Antibody variants against the phosphohistidine phosphatase SixA

The binder covers a largely nonpolar surface on SixA, a phosphohistidine phosphatase from Gammaproteobacteria. The site runs from an alanine-rich helix face across a patch of beta sheet to neighbouring loops, with acidic residues along the way. All structures and binding outcomes here are computer predictions, not measurements.

Target sequence: MRIYIMRHGEAENFAPSDAERPLTQRGRSQSAQIATQLHERLNQQPIDWVWVSPYLRAQQTWQTLADVLSEPKQISTVADITPYGEAEEVAAYLKAAIDVERPESVLLVSHLPLVGYLTAELDPSIQPPMFRTSAIAALEYNPETGRAEFLWQDVPQ

Starting antibody Fv: VH: QVQLVQSGAEVKKPGASVKVSCKASGYAFILSHIHWVRQAPGQGLEWMGRIKVLLGKTKYAPRLQDRVTMTRDTSTSTVYMELSSLRSEDTAVYYCARSTFTDPGLDYWGQGTTVTVSS VL: DVVMTQSPLSLPVTLGQPASISCKSSQSLLIGISKLFLNWFQQRPGQSPRRLIYEASKRASGVPDRFSGSGSGTDFTLKISRVEAEDVGVYYCMQNLQLPYTFGQGTRLEIK

Folding the sequences together gives this model.
Amino acid sequence: MRIYIMRHGEAENFAPSDAERPLTQRGRSQSAQIATQLHERLNQQPIDWVWVSPYLRAQQTWQTLADVLSEPKQISTVADITPYGEAEEVAAYLKAAIDVERPESVLLVSHLPLVGYLTAELDPSIQPPMFRTSAIAALEYNPETGRAEFLWQDVPQ
Amino acid sequence: QVQLVQSGAEVKKPGASVKVSCKASGYAFILSHIHWVRQAPGQGLEWMGRIKVLLGKTKYAPRLQDRVTMTRDTSTSTVYMELSSLRSEDTAVYYCARSTFTDPGLDYWGQGTTVTVSS
Amino acid sequence: DVVMTQSPLSLPVTLGQPASISCKSSQSLLIGISKLFLNWFQQRPGQSPRRLIYEASKRASGVPDRFSGSGSGTDFTLKISRVEAEDVGVYYCMQNLQLPYTFGQGTRLEIK
């Protein structure tokens, strides 16, 4: 099954709080570009689970993707995938949930540094990849072995 | 159907310990977090702590952290809460309640276990 | 710790009339645009608590639509549009933004 890990789009530098930093226009445009590429890779099929950080920039990134992608089976706001999330713990819960419920695909919309560390936690054969804003990584996860393999990363232009 | 079934009522003397069990059924136990909440007679609700079942990680209320221990047994789908050095003010109904990774609210509760501490 | 303050603490209501319970937190329970860490529970006499509302306004499964939650930030309200005899009990708000989870003092609802 497929695991997709995406960093939120470019966000404004100034807001009442870090959690309230909204996307820039460029962040919305780049997220829409990534969404179009992902929709084609999916052959227009929906993603089963979407997990989104509660932070505004992640929520707005998902809203941008949702305008392009097919309706997912389930969307959850997950507090543990904020910038302060612990990769080992998030990976353990993601694998356990996949092993029990057997979705065909999962997308996480999250932040640095978690997106890089989570990718390497799932596939220990690689170092944490760099995520530019709106970048998305794909892994193939095998529930029978508990192992994932990094496949590719798309970045906006 | 999600159920949390707790062990029976306990009567203890001051200075003793009590261990209350909470057996889960009707869902994937490994994915859940089990919280303990107590209610003294005629009083409100007090959160005591929680255990994350998957990795066994615990967090306790600061007022109780020296006296409370939570454990789980994945083979029996059971969580245990042990409270030591009992005092009369520990007399309460003790509830277990569930949360999950995606829903941190307490969505299902056990029936409660009455613990009476008296000399 | 986040302090949760309910009012009123005692709420006598005529059968079939509306009821409203206020809950105030000592700090904002909002993260981002949408995540509210506020829950409402009902405890009927002699029973364990039952979740009514999560995320401030979302009804839990099996909860009648006469129960509604509203509010944001620090100020929250539970409403019952028409009180029924089965609604007798104590109502608690709870925050789950941070540990320890903390509850309001409870509001005892009774039929006049």

Binder residues are marked HC for the heavy chain or LC for the light chain, and unmarked residues belong to the target. Numbering is sequential along each chain, not by an antibody scheme. Each step is made on the working design, the best variant so far, which at first is the starting Fv.

The first step pairs HC Ala28Leu with LC Ile31Leu. The alanine rests against Val100 on the helix, and the isoleucine against Pro54 in a loop. Should both mutations be made, predicted recognition of the target deteriorates, so neither is kept. HC Leu28 still meets Val100, and LC Leu31 reaches Tyr55 as well as Pro54. These contacts do not explain the decline, and it cannot be assigned to either mutation alone.

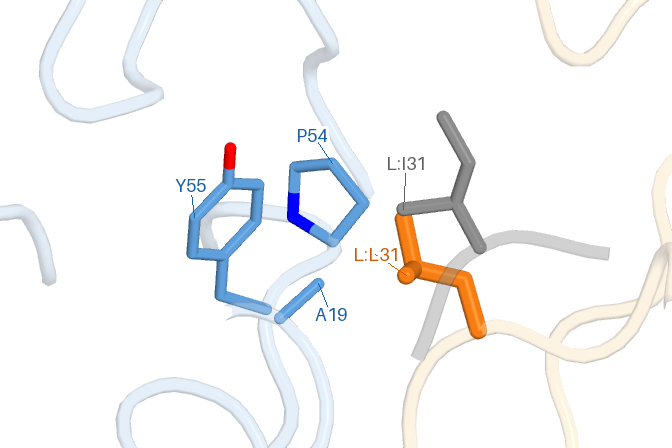
LC Ile31Leu, with the old side chain in gray, the new one in orange, and target Ala19, Pro54 and Tyr55 in blue. Throughout, dashed lines are the polar contacts of just the one model drawn; a bond that most other predictions lack is treated as absent in the text.

HC Leu54Trp enlarges a CDR-H2 residue lying across Ala92, Tyr93 and Ala96. Were the binder to take it on, the expected result would be a loss of binding, and the leucine stays. Tryptophan holds only Ala92, while HC Ala28 loses Val100 and HC His33 loses Tyr93. The large ring probably prevents the heavy chain from seating closely on the helix.

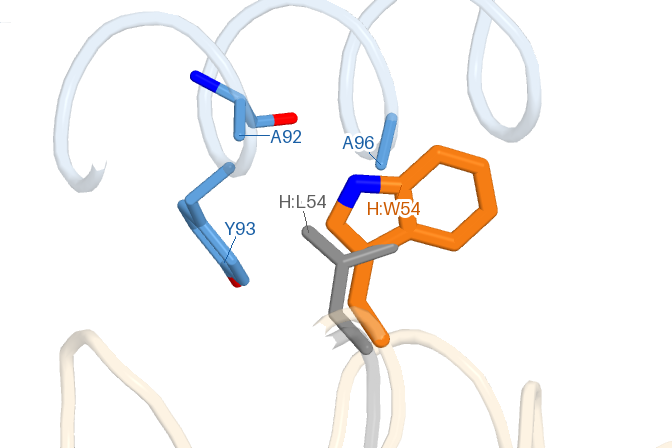
HC Leu54Trp beside target Ala92, Tyr93 and Ala96.

HC His33Asp, in CDR-H1, replaces a histidine that touches Tyr93 and hydrogen bonds to it. The call is that predicted binding is flat, and the working design stands. Aspartate has no stable partner on the target, but LC Phe37 now meets Ala79, which may offset the loss.

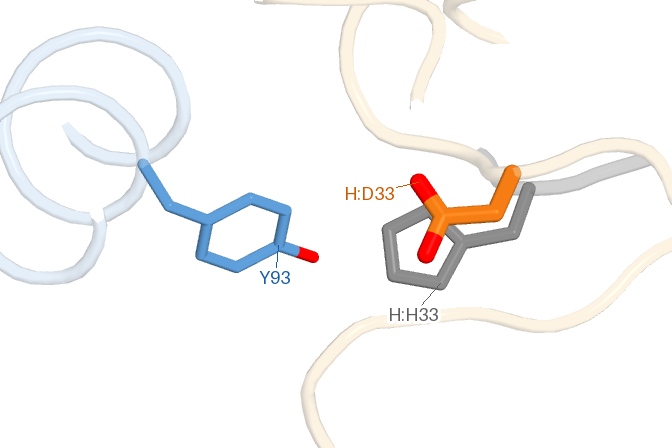
HC His33Asp beside target Tyr93.

HC Phe101Tyr adds a hydroxyl to the CDR-H3 ring seated among Trp51, Val78, Asp80 and Tyr93. With this mutation made, modelled recognition continues much as before, and it is not adopted. Tyrosine keeps the same neighbours, although HC His33 loses its hydrogen bond to Tyr93. The site appears to accommodate the hydroxyl without rewarding it.

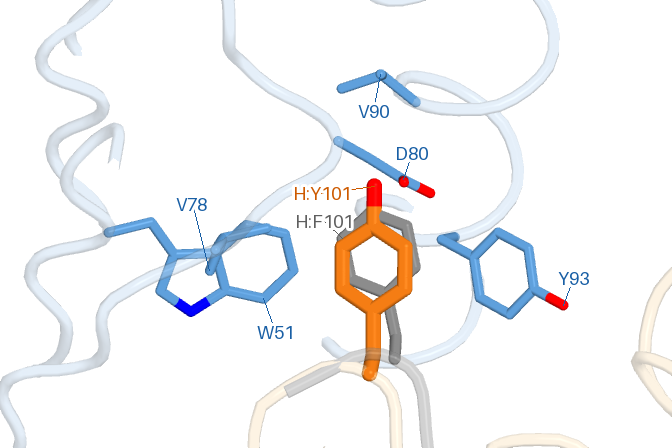
HC Phe101Tyr among target Trp51, Val78, Asp80, Val90 and Tyr93.

HC Lys57Pro changes a CDR-H2 lysine that only grazes Glu86 and Glu89. Taking it on would bring no real change in computed binding, so lysine remains. Proline just brushes Glu89, and contacts shift elsewhere. The HC Leu55 backbone hydrogen bonds to Tyr93, HC Phe101 gains Val90 and HC Thr102 gains Val78, while HC His33 loses its hydrogen bond and HC Leu54 loses Ala96. Gains and losses plausibly cancel.

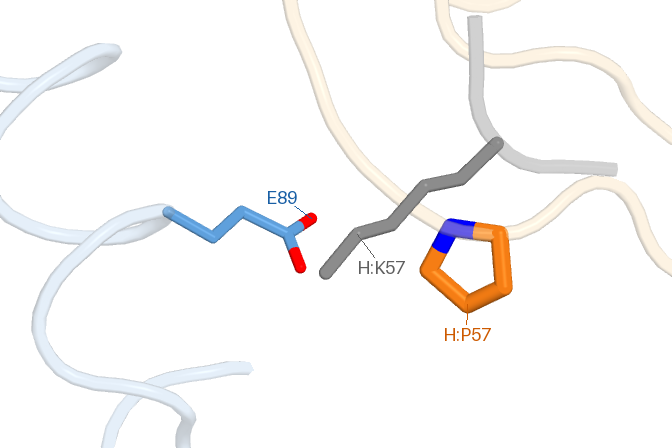
HC Lys57Pro near target Glu89, with the old binder laid onto the new pose.

HC Phe101His puts a smaller, polar ring where phenylalanine contacts Trp51, Val78, Asp80 and Tyr93. Here the prediction is level binding, and phenylalanine is retained. Histidine keeps Asp80 and Tyr93 but gives up Trp51 and Val78. A new hydrogen bond to Asp80 may make up for the lost nonpolar contact.

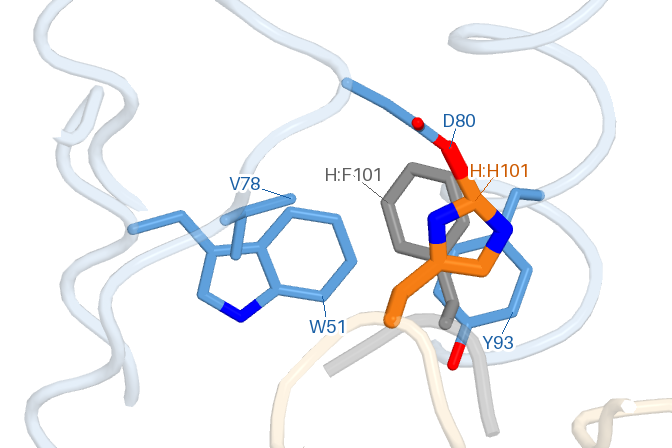
HC Phe101His among target Trp51, Val78, Asp80 and Tyr93.

LC Ile31Gly removes the CDR-L1 side chain that leans on Pro54. Should it be made, recognition is expected to stay about the same, and the working design is unchanged. Glycine hardly reaches Pro54, but the adjacent LC Gly32 forms a backbone-to-backbone hydrogen bond with that proline, perhaps compensating for the missing side chain.

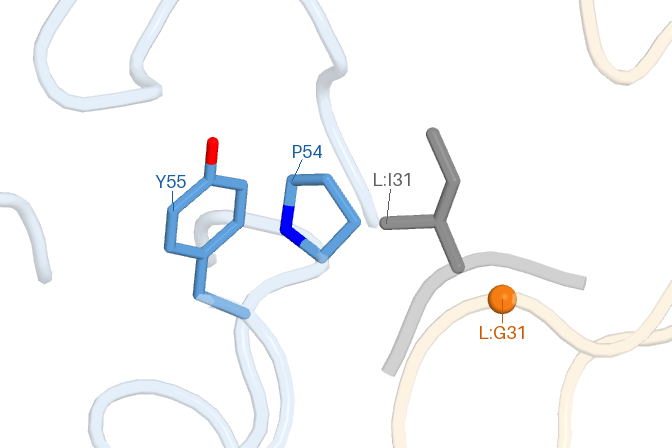
LC Ile31Gly beside target Pro54 and Tyr55.

LC Lys35Tyr replaces a CDR-L1 lysine that lies against the strand residue Thr77 and hydrogen bonds to its backbone. Were the binder to carry it, the result would be improved predicted binding, and this becomes the working design. Tyrosine gives up the hydrogen bond but touches both Thr77 and Pro54, while HC Phe101 gains Val90. The ring likely covers the space between strand and loop better than a flexible, charged chain.

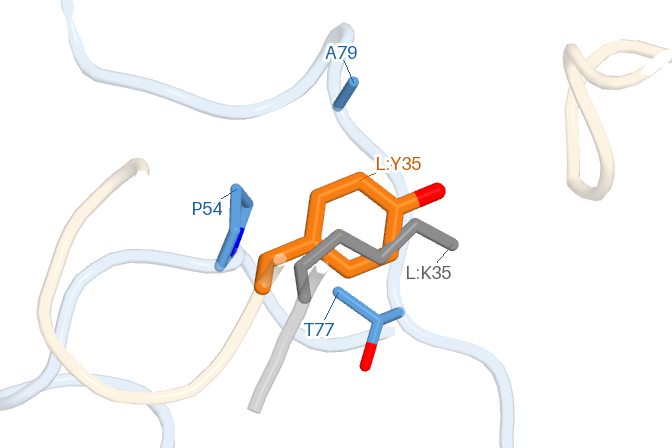
LC Lys35Tyr beside target Pro54, Thr77 and Ala79.

HC Leu31Trp alters the CDR-H1 leucine nestled against Ala96, Ala97 and Val100. The call is that modelled binding is sharply down, and the mutation is dropped. The variant cannot be placed reliably on the target, so its contacts are unknown. Tryptophan may simply be too large for this shallow patch of helix.

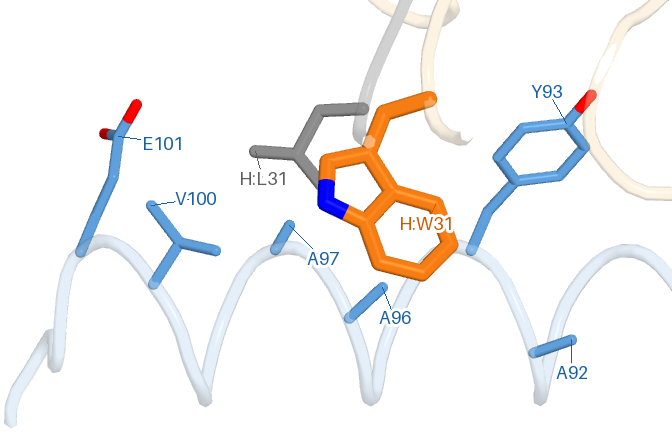
HC Leu31Trp with target Ala92, Tyr93, Ala96, Ala97, Val100 and Glu101.

HC Thr102Ile changes a CDR-H3 threonine that contacts the strand residues Trp51 and Ser76. Once it is made, predicted recognition improves, and it joins LC Lys35Tyr in the working design. Isoleucine keeps both partners and adds Val78. It branches as threonine does but is longer and wholly nonpolar, which probably suits the tryptophan and valine beside it.

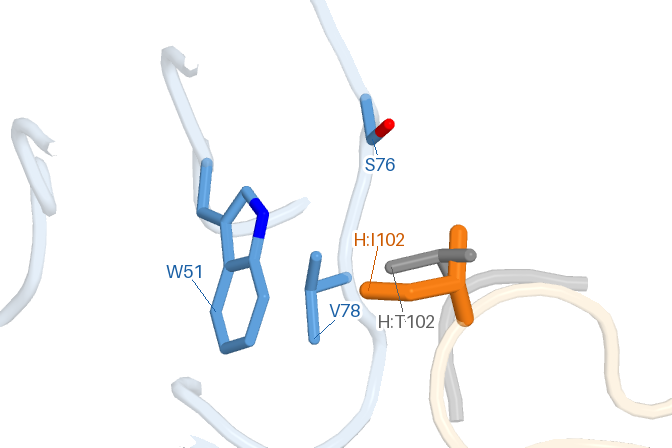
HC Thr102Ile beside target Trp51, Ser76 and Val78.

LC Gly32Met adds a side chain where CDR-L1 only skims Ala19, Glu20, Pro54 and Leu56. Adopting it would mean a loss of computed binding, so glycine stays. Methionine contacts Pro54 and Gln59, HC His33 hydrogen bonds to Tyr93, and HC Lys57 forms a salt bridge with Glu86, while LC Phe37 loses Ala79. The contacts offer no clear explanation, though the loop may need glycine's backbone freedom.

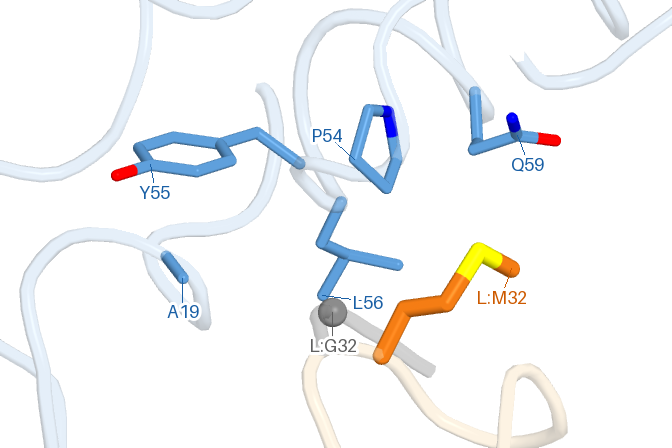
LC Gly32Met near target Ala19, Pro54, Tyr55, Leu56 and Gln59.

HC His33Gln replaces a histidine that, in this working design, rests on Tyr93 without a hydrogen bond. Here predicted binding is down, and histidine is kept. Glutamine makes no lasting target contact. Losing Tyr93 may matter, yet aspartate loses it at no evident cost in the starting design, so the effect could depend on the background or on compensating contacts.

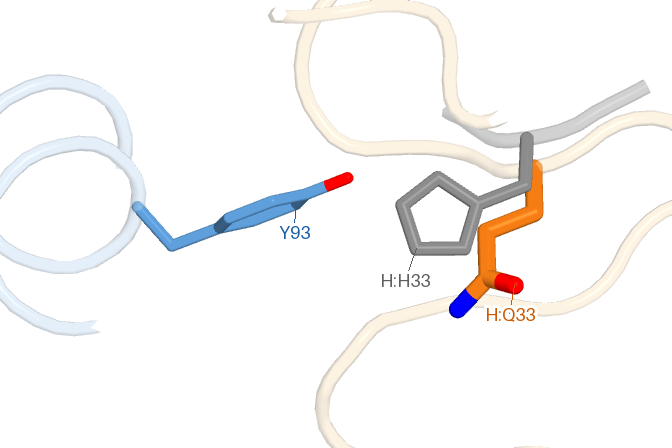
HC His33Gln beside target Tyr93.

HC Gly56Asp and LC Ile33Lys come together. The CDR-H2 glycine has no regular partner on the target, and the CDR-L1 isoleucine touches Leu56. Should both be made, recognition is predicted to improve, and both enter the working design. HC Asp56 also lacks a steady contact, whereas LC Lys33 keeps Leu56 and forms a salt bridge with Glu20. HC Leu55 gains Tyr93 as well. The charge pair is a plausible cause, but neither mutation is tested alone.

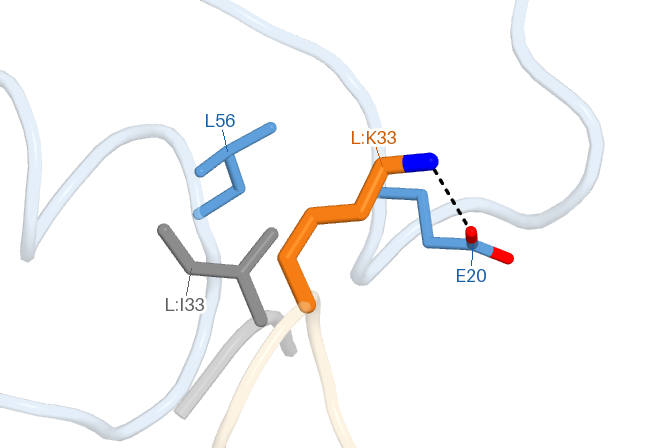
LC Ile33Lys beside target Glu20 and Leu56.

HC Leu31Arg puts a charge where leucine meets Ala96, Ala97 and Val100. Were the binder to take it on, the expected result would be a large loss of binding, and it is set aside. Arginine keeps the alanines and forms a salt bridge with Glu101, but it loses Val100, and HC Leu54 loses Ala96. Together with the tryptophan result, this suggests that a compact nonpolar fit matters more here than an added charge pair.

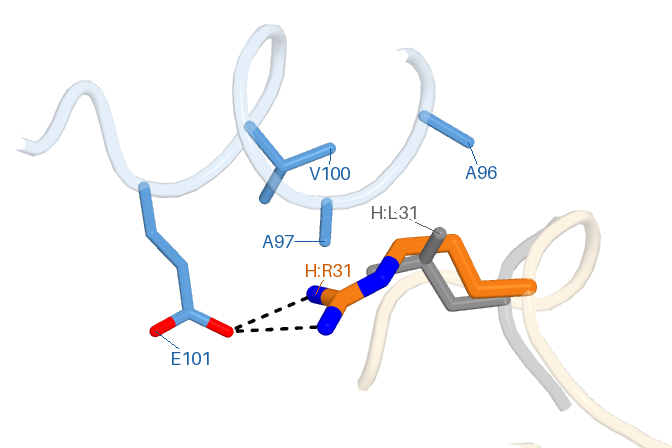
HC Leu31Arg beside target Ala96, Ala97, Val100 and Glu101.

LC Ile31Val shortens an isoleucine that now touches both Pro54 and Tyr55. The call is that computed binding is flat, and isoleucine remains. Valine reaches the same residues, so the extra carbon seems to contribute little.

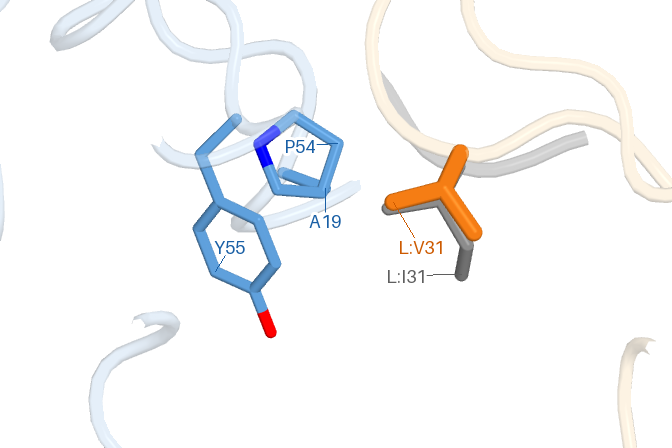
LC Ile31Val beside target Ala19, Pro54 and Tyr55.

The best design overall carries HC Gly56Asp, HC Thr102Ile, LC Ile33Lys and LC Lys35Tyr. Its predicted binding is far better than that of the starting Fv, and its interface is modelled with confidence.

Final sequence: VH: QVQLVQSGAEVKKPGASVKVSCKASGYAFILSHIHWVRQAPGQGLEWMGRIKVLLDKTKYAPRLQDRVTMTRDTSTSTVYMELSSLRSEDTAVYYCARSTFIDPGLDYWGQGTTVTVSS VL: DVVMTQSPLSLPVTLGQPASISCKSSQSLLIGKSYLFLNWFQQRPGQSPRRLIYEASKRASGVPDRFSGSGSGTDFTLKISRVEAEDVGVYYCMQNLQLPYTFGQGTRLEIK

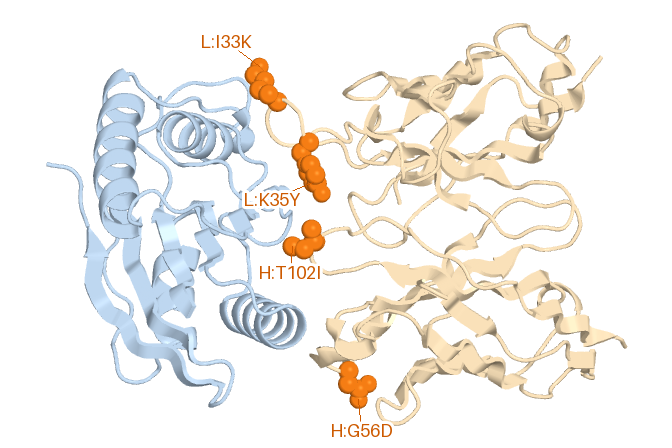
The whole final complex, with the target in pale blue, the binder in pale orange, and side chains that differ from the start as orange spheres.

On the helix from Ala92 to Val100, the predictions favor medium-sized nonpolar side chains, above all HC Leu31 and also HC Leu54. Alongside them, HC His33 rests on Tyr93 and HC Lys52 pairs with Glu89. At the centre, HC position 101 holds a ring against Asp80 and Tyr93, with phenylalanine, tyrosine and histidine faring alike, while nonpolar HC Ile102 is preferred to threonine against Trp51 and Val78.

On the light chain, they favor aromatic LC Tyr35 spanning Pro54 and Thr77, and LC Lys33 near Glu20, though the latter is supported only in company with HC Asp56. LC position 31 tolerates smaller residues. The choices to avoid are tryptophan or arginine at HC 31, tryptophan at HC 54, glutamine at HC 33, methionine at LC 32, and leucines together at HC 28 and LC 31. Across this surface, predicted binding appears to depend more on close fit than on added bulk.